# Mutating an antibody Fv against a Herbaspirillum CHAD domain-containing protein

Target sequence: MERRRALLDSLVALKGAHEQATVVLSGIMIDAVRASKGSGAVPQVKAMRAYRKAIKTLKIQCLQVEMVLAELDKPGLPE

Starting Fv, with heavy (HC) and light (LC) chains each numbered sequentially: VH: EVQLVESGGGLVQPGGSLRLSCEASEIPSTDSLDNWVRQAPGKGLEWVSIILAAGYTSYADSVKGRFTISRDNSKNTMYLQMNSLRAEDTAVYYCARALIQIPFPFWGQGTLVTVSS VL: QSVLTQPPSVSAAPGQKVTISCSGSSSKLRYLEFSWYQQLPGTAPKLLIYDNDKRPSGIPDRFSGSKSGTSATLGITGLQTGDEADYYCGTFDDDTIKSVFGGGTKLTVL

In silico complex, binder last:
Amino acid sequence: MERRRALLDSLVALKGAHEQATVVLSGIMIDAVRASKGSGAVPQVKAMRAYRKAIKTLKIQCLQVEMVLAELDKPGLPE
Amino acid sequence: EVQLVESGGGLVQPGGSLRLSCEASEIPSTDSLDNWVRQAPGKGLEWVSIILAAGYTSYADSVKGRFTISRDNSKNTMYLQMNSLRAEDTAVYYCARALIQIPFPFWGQGTLVTVSS
Amino acid sequence: QSVLTQPPSVSAAPGQKVTISCSGSSSKLRYLEFSWYQQLPGTAPKLLIYDNDKRPSGIPDRFSGSKSGTSATLGITGLQTGDEADYYCGTFDDDTIKSVFGGGTKLTVL
């Protein structure tokens, strides 16, 4: 029961990280579309760095879900 | 404000073992990365080990195979089991809680481990 | 390589400015964020800068950070005697799930 709650919590965290990464990318896309129409500056490198950081969180939360799933299926085994 | 308090340091002979504890004032979140960082006398900071909220662990090469990080969520306590201790493991050991996006905003005050004959 | 190199020491008079460098040879550092820590004598380290240039709440704006390529710089202006401390840079590698610190820089305020 506690392990199954851990799975739900880890999936919520993963979904949140995915949503945050999507928000950041959407902002970059909006800026790029405006620039292509002559209505603004091109996206800055800083904006892509922010997206990379959001991806970092997503990667770590994905690893955490993988760990929780492994615990639910089998006893802790050596790697 | 997260508060971290280490305990369990002391004098131990080479080849011996010690278990350090770090009691936290707050339960780790899914963003929490709990760490041990050590500092040998007169030397710099050296990262030792990390445990993620879901239990994933990683170690510095210098301690891999000898040290084991673990956590007991019912006690809000992280542990470092140190086996096959060597003189070069002599250091103040800090526990530190990082967040995924903000490294090491929270530090304990350290516990001294001395490995000497 | 994962080694972060800092000068062993720097010094300046009260009121002046110093910079402390942190560099490594690994190309991976271009994509990692640098942090900086102050360690006053006899105390635990304290976070000064994260994300290369951001200050946590409570850190005065005379502390600043920047990054260029695989190198980072901590800037301190308006030096005070209370700034005498050891300063460390650090990074977190999200591929290996490991952290690394620089060797540290002792700041002396003369």

All structures and binding effects here are computed predictions, not measurements.

## HC Ala53Tyr, HC Ile100Ser and LC Glu33Gln

What these mutations produce is far weaker predicted binding than the baseline, which for now is the starting design. The mutant cannot be placed reliably, so only the old contacts offer clues.

HC Ile100 (CDR-H3) rests against target Thr57 and Ile60, and serine offers much less hydrophobic surface. LC Glu33 (CDR-L1) forms a salt bridge with target Arg52, which neutral glutamine cannot do. HC Ala53 (CDR-H2) has a backbone hydrogen bond with target Gln64, where tyrosine might crowd. Any of these could be responsible, and none is kept.

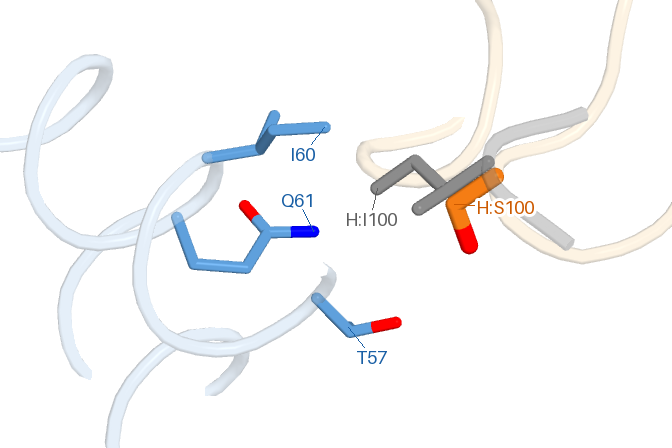
HC Ile100Ser laid onto the starting pose near target Thr57, Ile60 and Gln61, with the old side chain gray, the new one orange and the target blue. These views use one predicted model apiece and draw its polar contacts as dashes; the text follows the consensus of the predictions, so the two can differ.

## HC Ala54Met, LC Asp51Trp and LC Lys54Glu

Bearing these substitutions, the binder is predicted to bind more strongly. HC Ala54 (CDR-H2) touches only target Gln64, while the longer methionine keeps the backbone hydrogen bond there and also reaches Asp9, Ser10 and Val68.

In CDR-L2, Trp51 gives up aspartate's salt bridge to target Lys53 but lies against Arg49, Arg52 and Lys53, with a backbone hydrogen bond to Arg49. Aromatic rings often suit such long, basic side chains. LC Lys54 sat near the like-charged target Lys53, whereas glutamate pairs with both Lys53 and Arg49. LC Asp53 also gains a salt bridge to target Arg49. The credit cannot be divided, and all three enter the baseline.

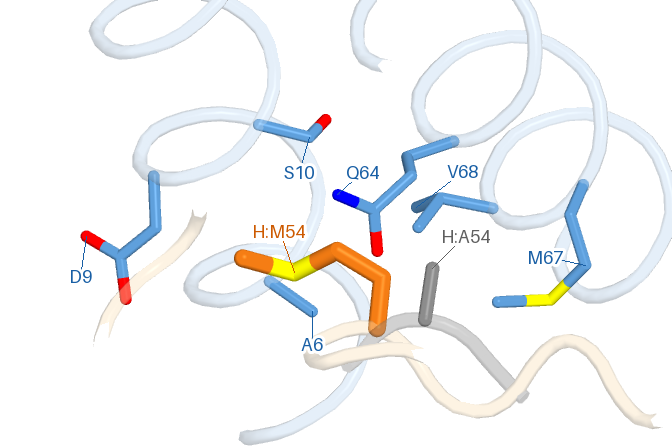
HC Ala54Met with target Asp9, Ser10, Gln64 and Val68 among the surrounding residues.

## HC Ile100Leu

The predicted binding call for HC Ile100Leu is a loss. In the baseline, this CDR-H3 isoleucine contacts target Lys56, Thr57 and Ile60. Leucine keeps only the last two, while LC Trp51 and Asp94 pick up Lys56. Since the side chains are isomers, isoleucine's branching probably fits better, and it stays.

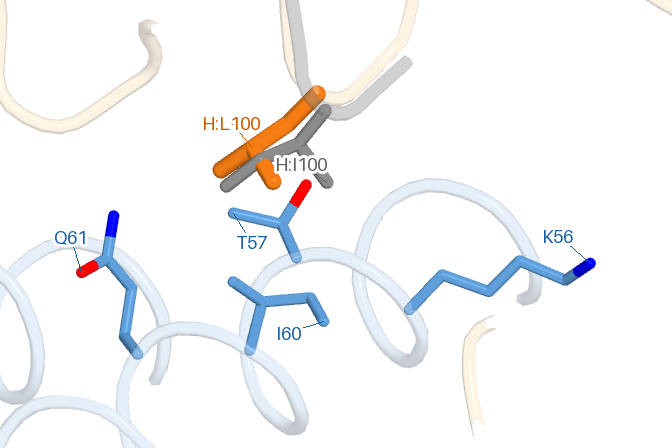
HC Ile100Leu beside target Lys56, Thr57, Ile60 and Gln61.

## HC Tyr56Phe, LC Asp94Glu and LC Asp95Tyr

This variant is predicted to leave the binder less able to bind. HC Tyr56 (CDR-H2) covers target Leu63 and Met67, but phenylalanine retains only Met67. In CDR-L3, both aspartates form salt bridges with target Lys59. Glu94 keeps the charge yet merely grazes the target, and Tyr95 offers Lys59 a neutral hydrogen bond and some packing. Lost charge pairing is a plausible cause, though not an isolated one. The baseline stands.

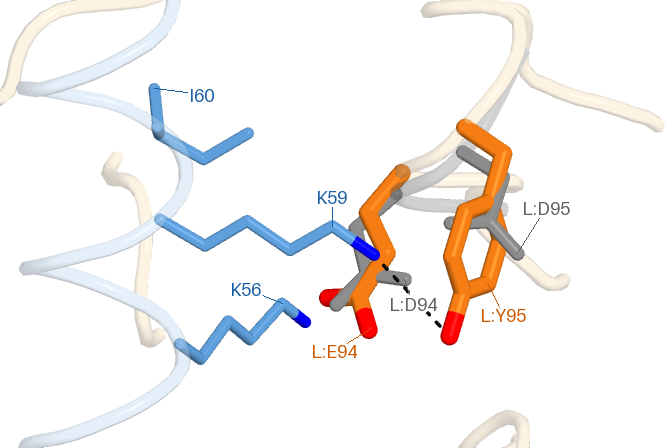
LC Asp94Glu and Asp95Tyr near target Lys56, Lys59 and Ile60.

## HC Leu52Ile and LC Asp94Tyr

For predicted binding, this pair is strongly detrimental, and no dependable pose emerges. HC Leu52 (CDR-H2) leans on target Gln64, and isoleucine moves the branch closer to the backbone. Tyrosine at LC 94 (CDR-L3) removes a charge partner for target Lys59 and adds bulk. Either could disturb the fit, so both are dropped.

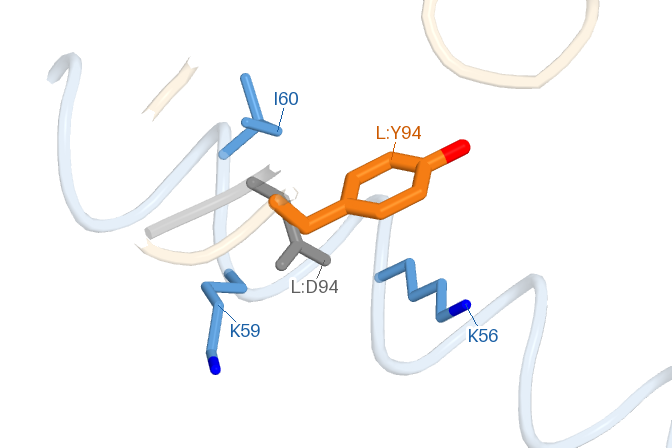
LC Asp94Tyr near target Lys56, Lys59 and Ile60.

## LC Ile97Met

With LC Ile97Met, the modelled association seems to improve. Isoleucine at this CDR-L3 position contacts only target Leu63, while methionine reaches Ile60 too. A slender, flexible side chain apparently covers this hydrophobic patch better. Met97 joins the baseline.

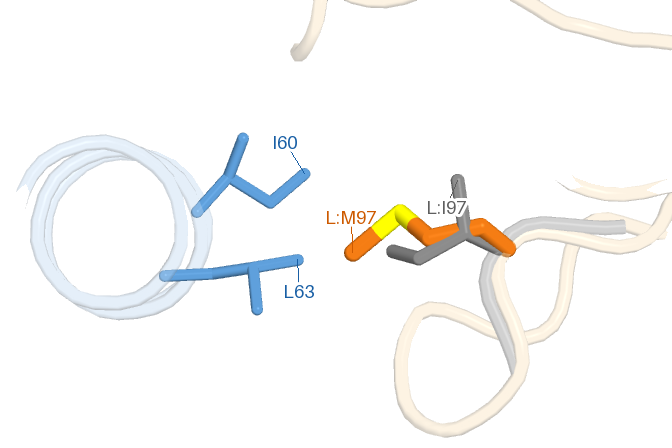
LC Ile97Met beside target Ile60 and Leu63.

## HC Tyr56Asn, LC Phe92Tyr and LC Asp95Asn

What this trio produces is much weaker predicted binding, without a trustworthy pose. HC Asn56 lacks the ring that covered target Leu63 and Met67. In CDR-L3, Asn95 cannot form aspartate's salt bridge with target Lys59, and Tyr92 adds a hydroxyl to a ring that lay against target Lys56. The culprit is unresolved, and the baseline is unchanged.

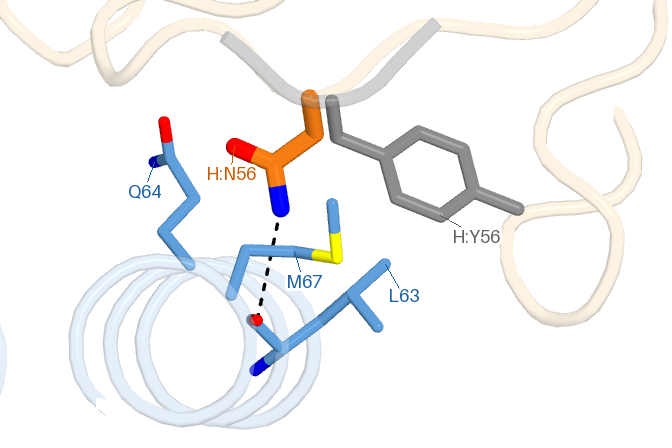
HC Tyr56Asn near target Leu63, Gln64 and Met67.

## LC Tyr31Arg

Bearing LC Tyr31Arg, the binder is expected to bind with about the same strength. This CDR-L1 tyrosine has no consistent target contact in the baseline. Arginine brings a positive charge near target Lys59 at little apparent cost, perhaps because it can swing into solvent. Tyrosine is retained.

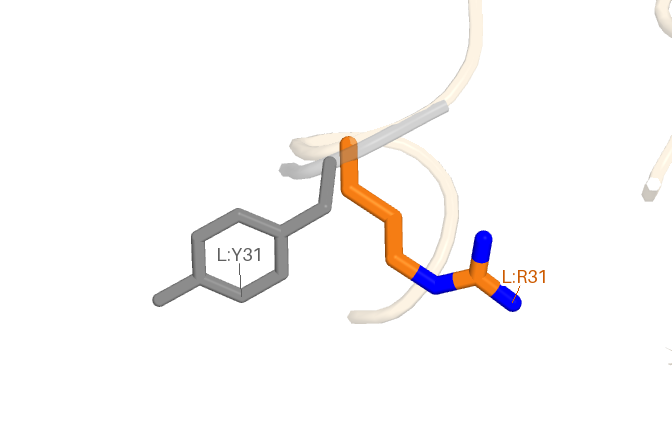
LC Tyr31Arg, with no target residue close enough to be drawn.

## HC Thr30Trp, HC Ala53Leu and HC Gln101Thr

The predicted call for these mutations is essentially no change. HC Trp30 (CDR-H1) preserves threonine's contact with target Ala13 and its backbone hydrogen bond to Gln64, but loses the one to Gln61. HC Leu53 keeps alanine's backbone bond to target Gln64. The shorter HC Thr101 (CDR-H3) still touches target Lys53 but lacks glutamine's hydrogen bonds to Thr57 and the Lys53 backbone. The contacts don't explain why these losses cost so little. None of the mutations is adopted.

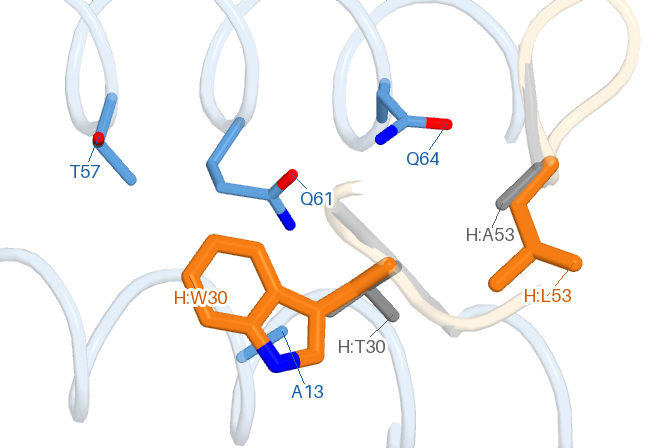
HC Thr30Trp and Ala53Leu with target Ala13, Thr57, Gln61 and Gln64.

## HC Met54Ala and LC Trp51Asp

This double reversion is predicted to leave the binder less able to bind. HC Ala54 again reaches only target Gln64. LC Asp51 recovers its salt bridge with target Lys53 but abandons Arg49 and Arg52, and LC Asp53 and Glu54 lose Arg49 as well. At least one of the larger side chains evidently contributes, and both stay.

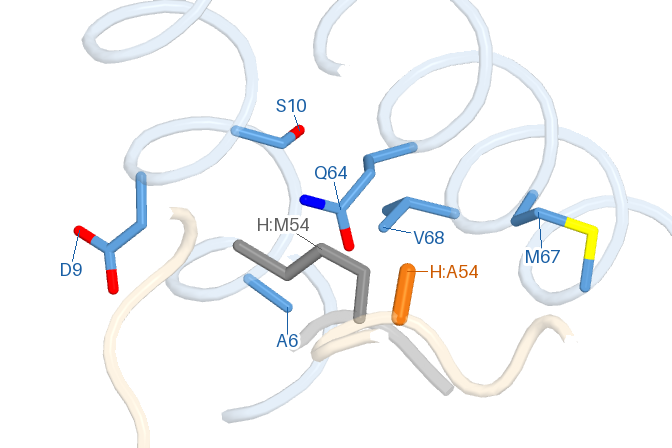
HC Met54Ala with nearby target residues including Asp9, Ser10, Gln64 and Val68.

## LC Glu54Arg

For predicted binding, LC Glu54Arg is severely detrimental. Glutamate forms salt bridges with target Arg49 and Lys53, whereas arginine makes no lasting contact. LC Trp51 also loses its hold on target Arg49. This lone charge reversal suggests that the basic patch needs an acidic partner here, and Glu54 remains.

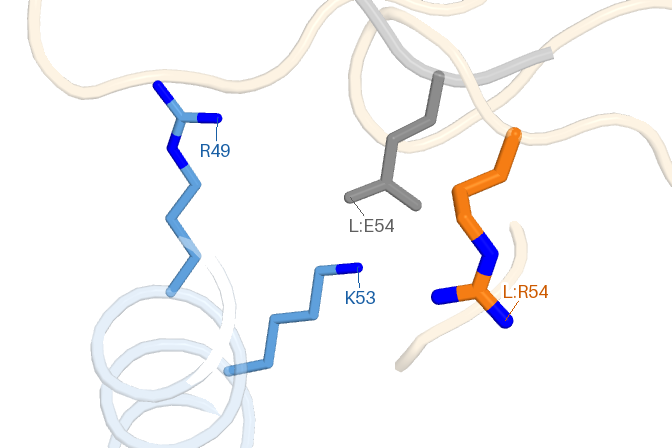
LC Glu54Arg near target Arg49 and Lys53.

## LC Met97Trp

With LC Met97Trp, the modelled association seems to deteriorate sharply, leaving no credible pose. Methionine fits against target Ile60 and Leu63, where a broad, rigid indole is probably too bulky. Taken with the isoleucine result, this suggests that reach and flexibility matter more than sheer size. Met97 stays.

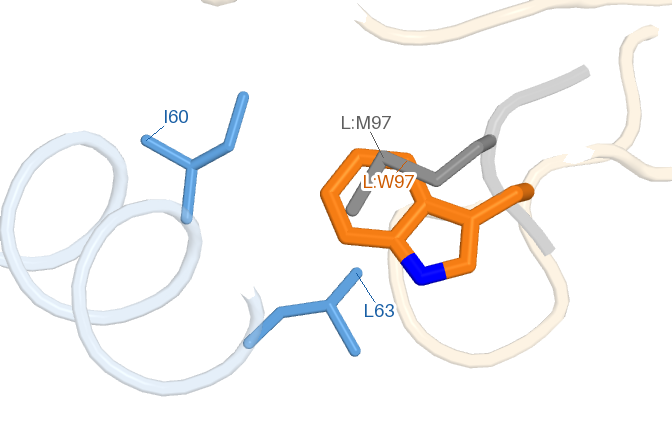
LC Met97Trp near target Ile60 and Leu63.

## HC Leu52Thr

What HC Leu52Thr produces is weaker predicted binding. Threonine keeps leucine's contact with target Gln64 and even adds a hydrogen bond, but nearby HC Met54 loses target Val68. The new bond may not repay the lost hydrophobic surface, so leucine is kept.

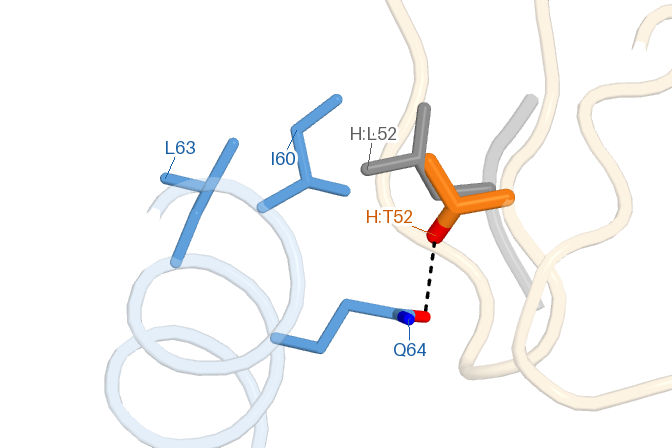
HC Leu52Thr with target Ile60, Leu63 and Gln64.

## HC Thr30Ile, HC Tyr56His and LC Phe92Leu

Bearing these substitutions, the binder is predicted to bind far less strongly. HC Ile30 still meets target Ala13 and Gln61 but loses the backbone hydrogen bond to Gln64, as does HC Ala53. HC His56 keeps target Met67 but not Leu63, and LC Leu92 loses phenylalanine's contact with target Lys56. The damage may be cumulative, and the baseline holds.

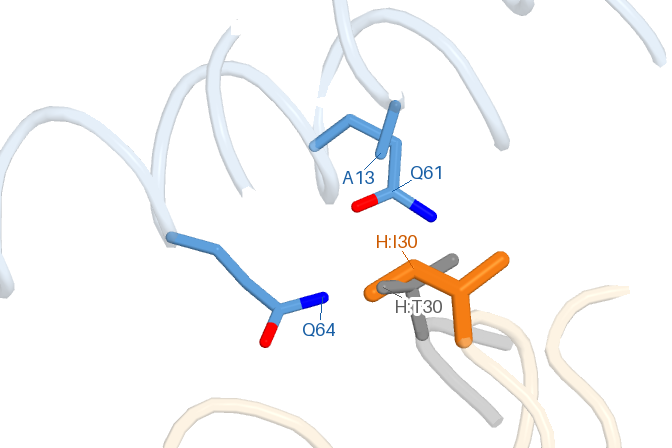
HC Thr30Ile beside target Ala13, Gln61 and Gln64.

## HC Ser29Thr and HC Ala53Leu

The predicted call for this pair is a gain. Neither serine nor threonine at HC 29 (CDR-H1) contacts the target consistently, and HC Leu53 only brushes target Gln64, without alanine's backbone hydrogen bond. The contacts don't account for the improvement, though an effect on loop shape is conceivable. Both enter the baseline.

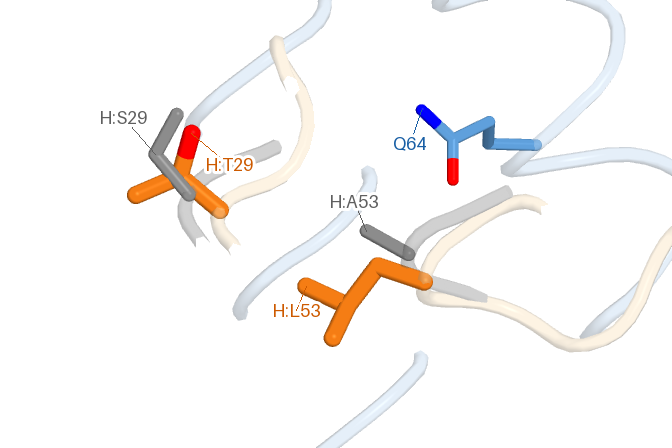
HC Ala53Leu and Ser29Thr with target Gln64.

## HC Asp31Thr, HC Ile100Trp and LC Trp51Gln

This variant is predicted to leave the binder far less able to bind, and its placement is uncertain. HC Asp31 (CDR-H1) only skims target Gln61, so threonine there has little contact to lose. Tryptophan may overfill the space HC Ile100 occupies against target Lys56, Thr57 and Ile60, while LC Gln51 lacks the ring that covered target Arg49, Arg52 and Lys53. The effects cannot be separated, and none is carried forward.

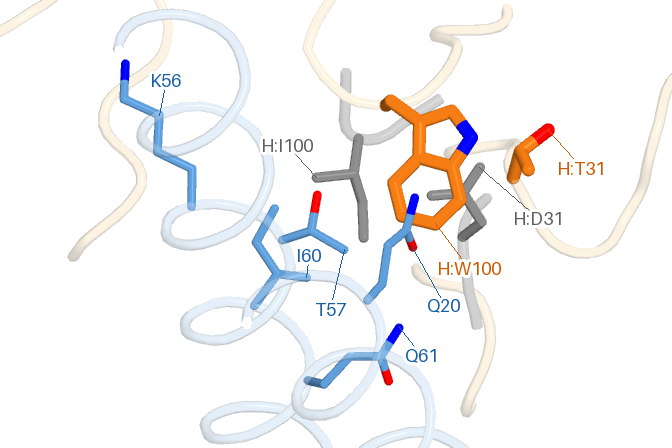
HC Ile100Trp and Asp31Thr with target Gln20, Lys56, Thr57, Ile60 and Gln61.

## The resulting design

The best design carries HC Ser29Thr, Ala53Leu and Ala54Met, plus LC Asp51Trp, Lys54Glu and Ile97Met. Its predicted binding is far better than that of the starting Fv, with moderate confidence in the modelled interface.

Final sequence: VH: EVQLVESGGGLVQPGGSLRLSCEASEIPTTDSLDNWVRQAPGKGLEWVSIILLMGYTSYADSVKGRFTISRDNSKNTMYLQMNSLRAEDTAVYYCARALIQIPFPFWGQGTLVTVSS VL: QSVLTQPPSVSAAPGQKVTISCSGSSSKLRYLEFSWYQQLPGTAPKLLIYWNDERPSGIPDRFSGSKSGTSATLGITGLQTGDEADYYCGTFDDDTMKSVFGGGTKLTVL

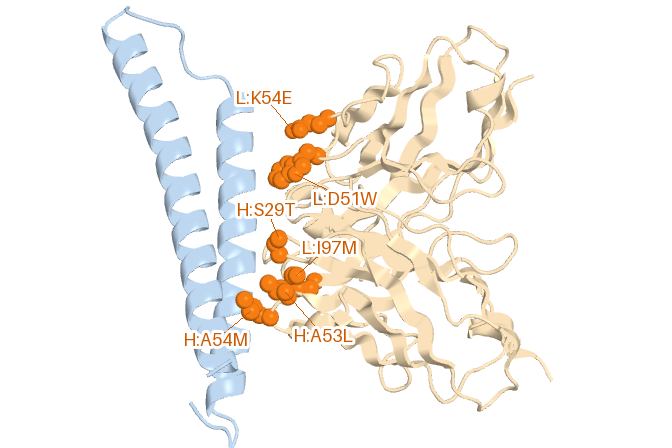
The whole final complex, with the target pale blue, the binder pale orange and the side chains that differ from the start as orange spheres.

## What this target wants

The predictions favor acidic side chains facing the basic part of this helical site. LC Glu54 pairs with target Arg49 and Lys53, LC Asp53 with Arg49, LC Glu33 with Arg52, and LC Asp94 and Asp95 with Lys59. Of these, only position 54 is tested alone. LC Trp51 adds an aromatic face across target Arg49, Arg52 and Lys53.

Elsewhere they favor well-fitted hydrophobic side chains: HC Ile100 against target Lys56, Thr57 and Ile60, LC Met97 against Ile60 and Leu63, and HC Leu52 against Gln64. HC Met54, reaching toward target Asp9, Ser10 and Val68, and HC Tyr56, over Leu63 and Met67, are supported only by combined mutants.

The changes to avoid, by these predictions, are arginine at LC 54, tryptophan at LC 97, threonine at HC 52 and even the conservative leucine at HC 100.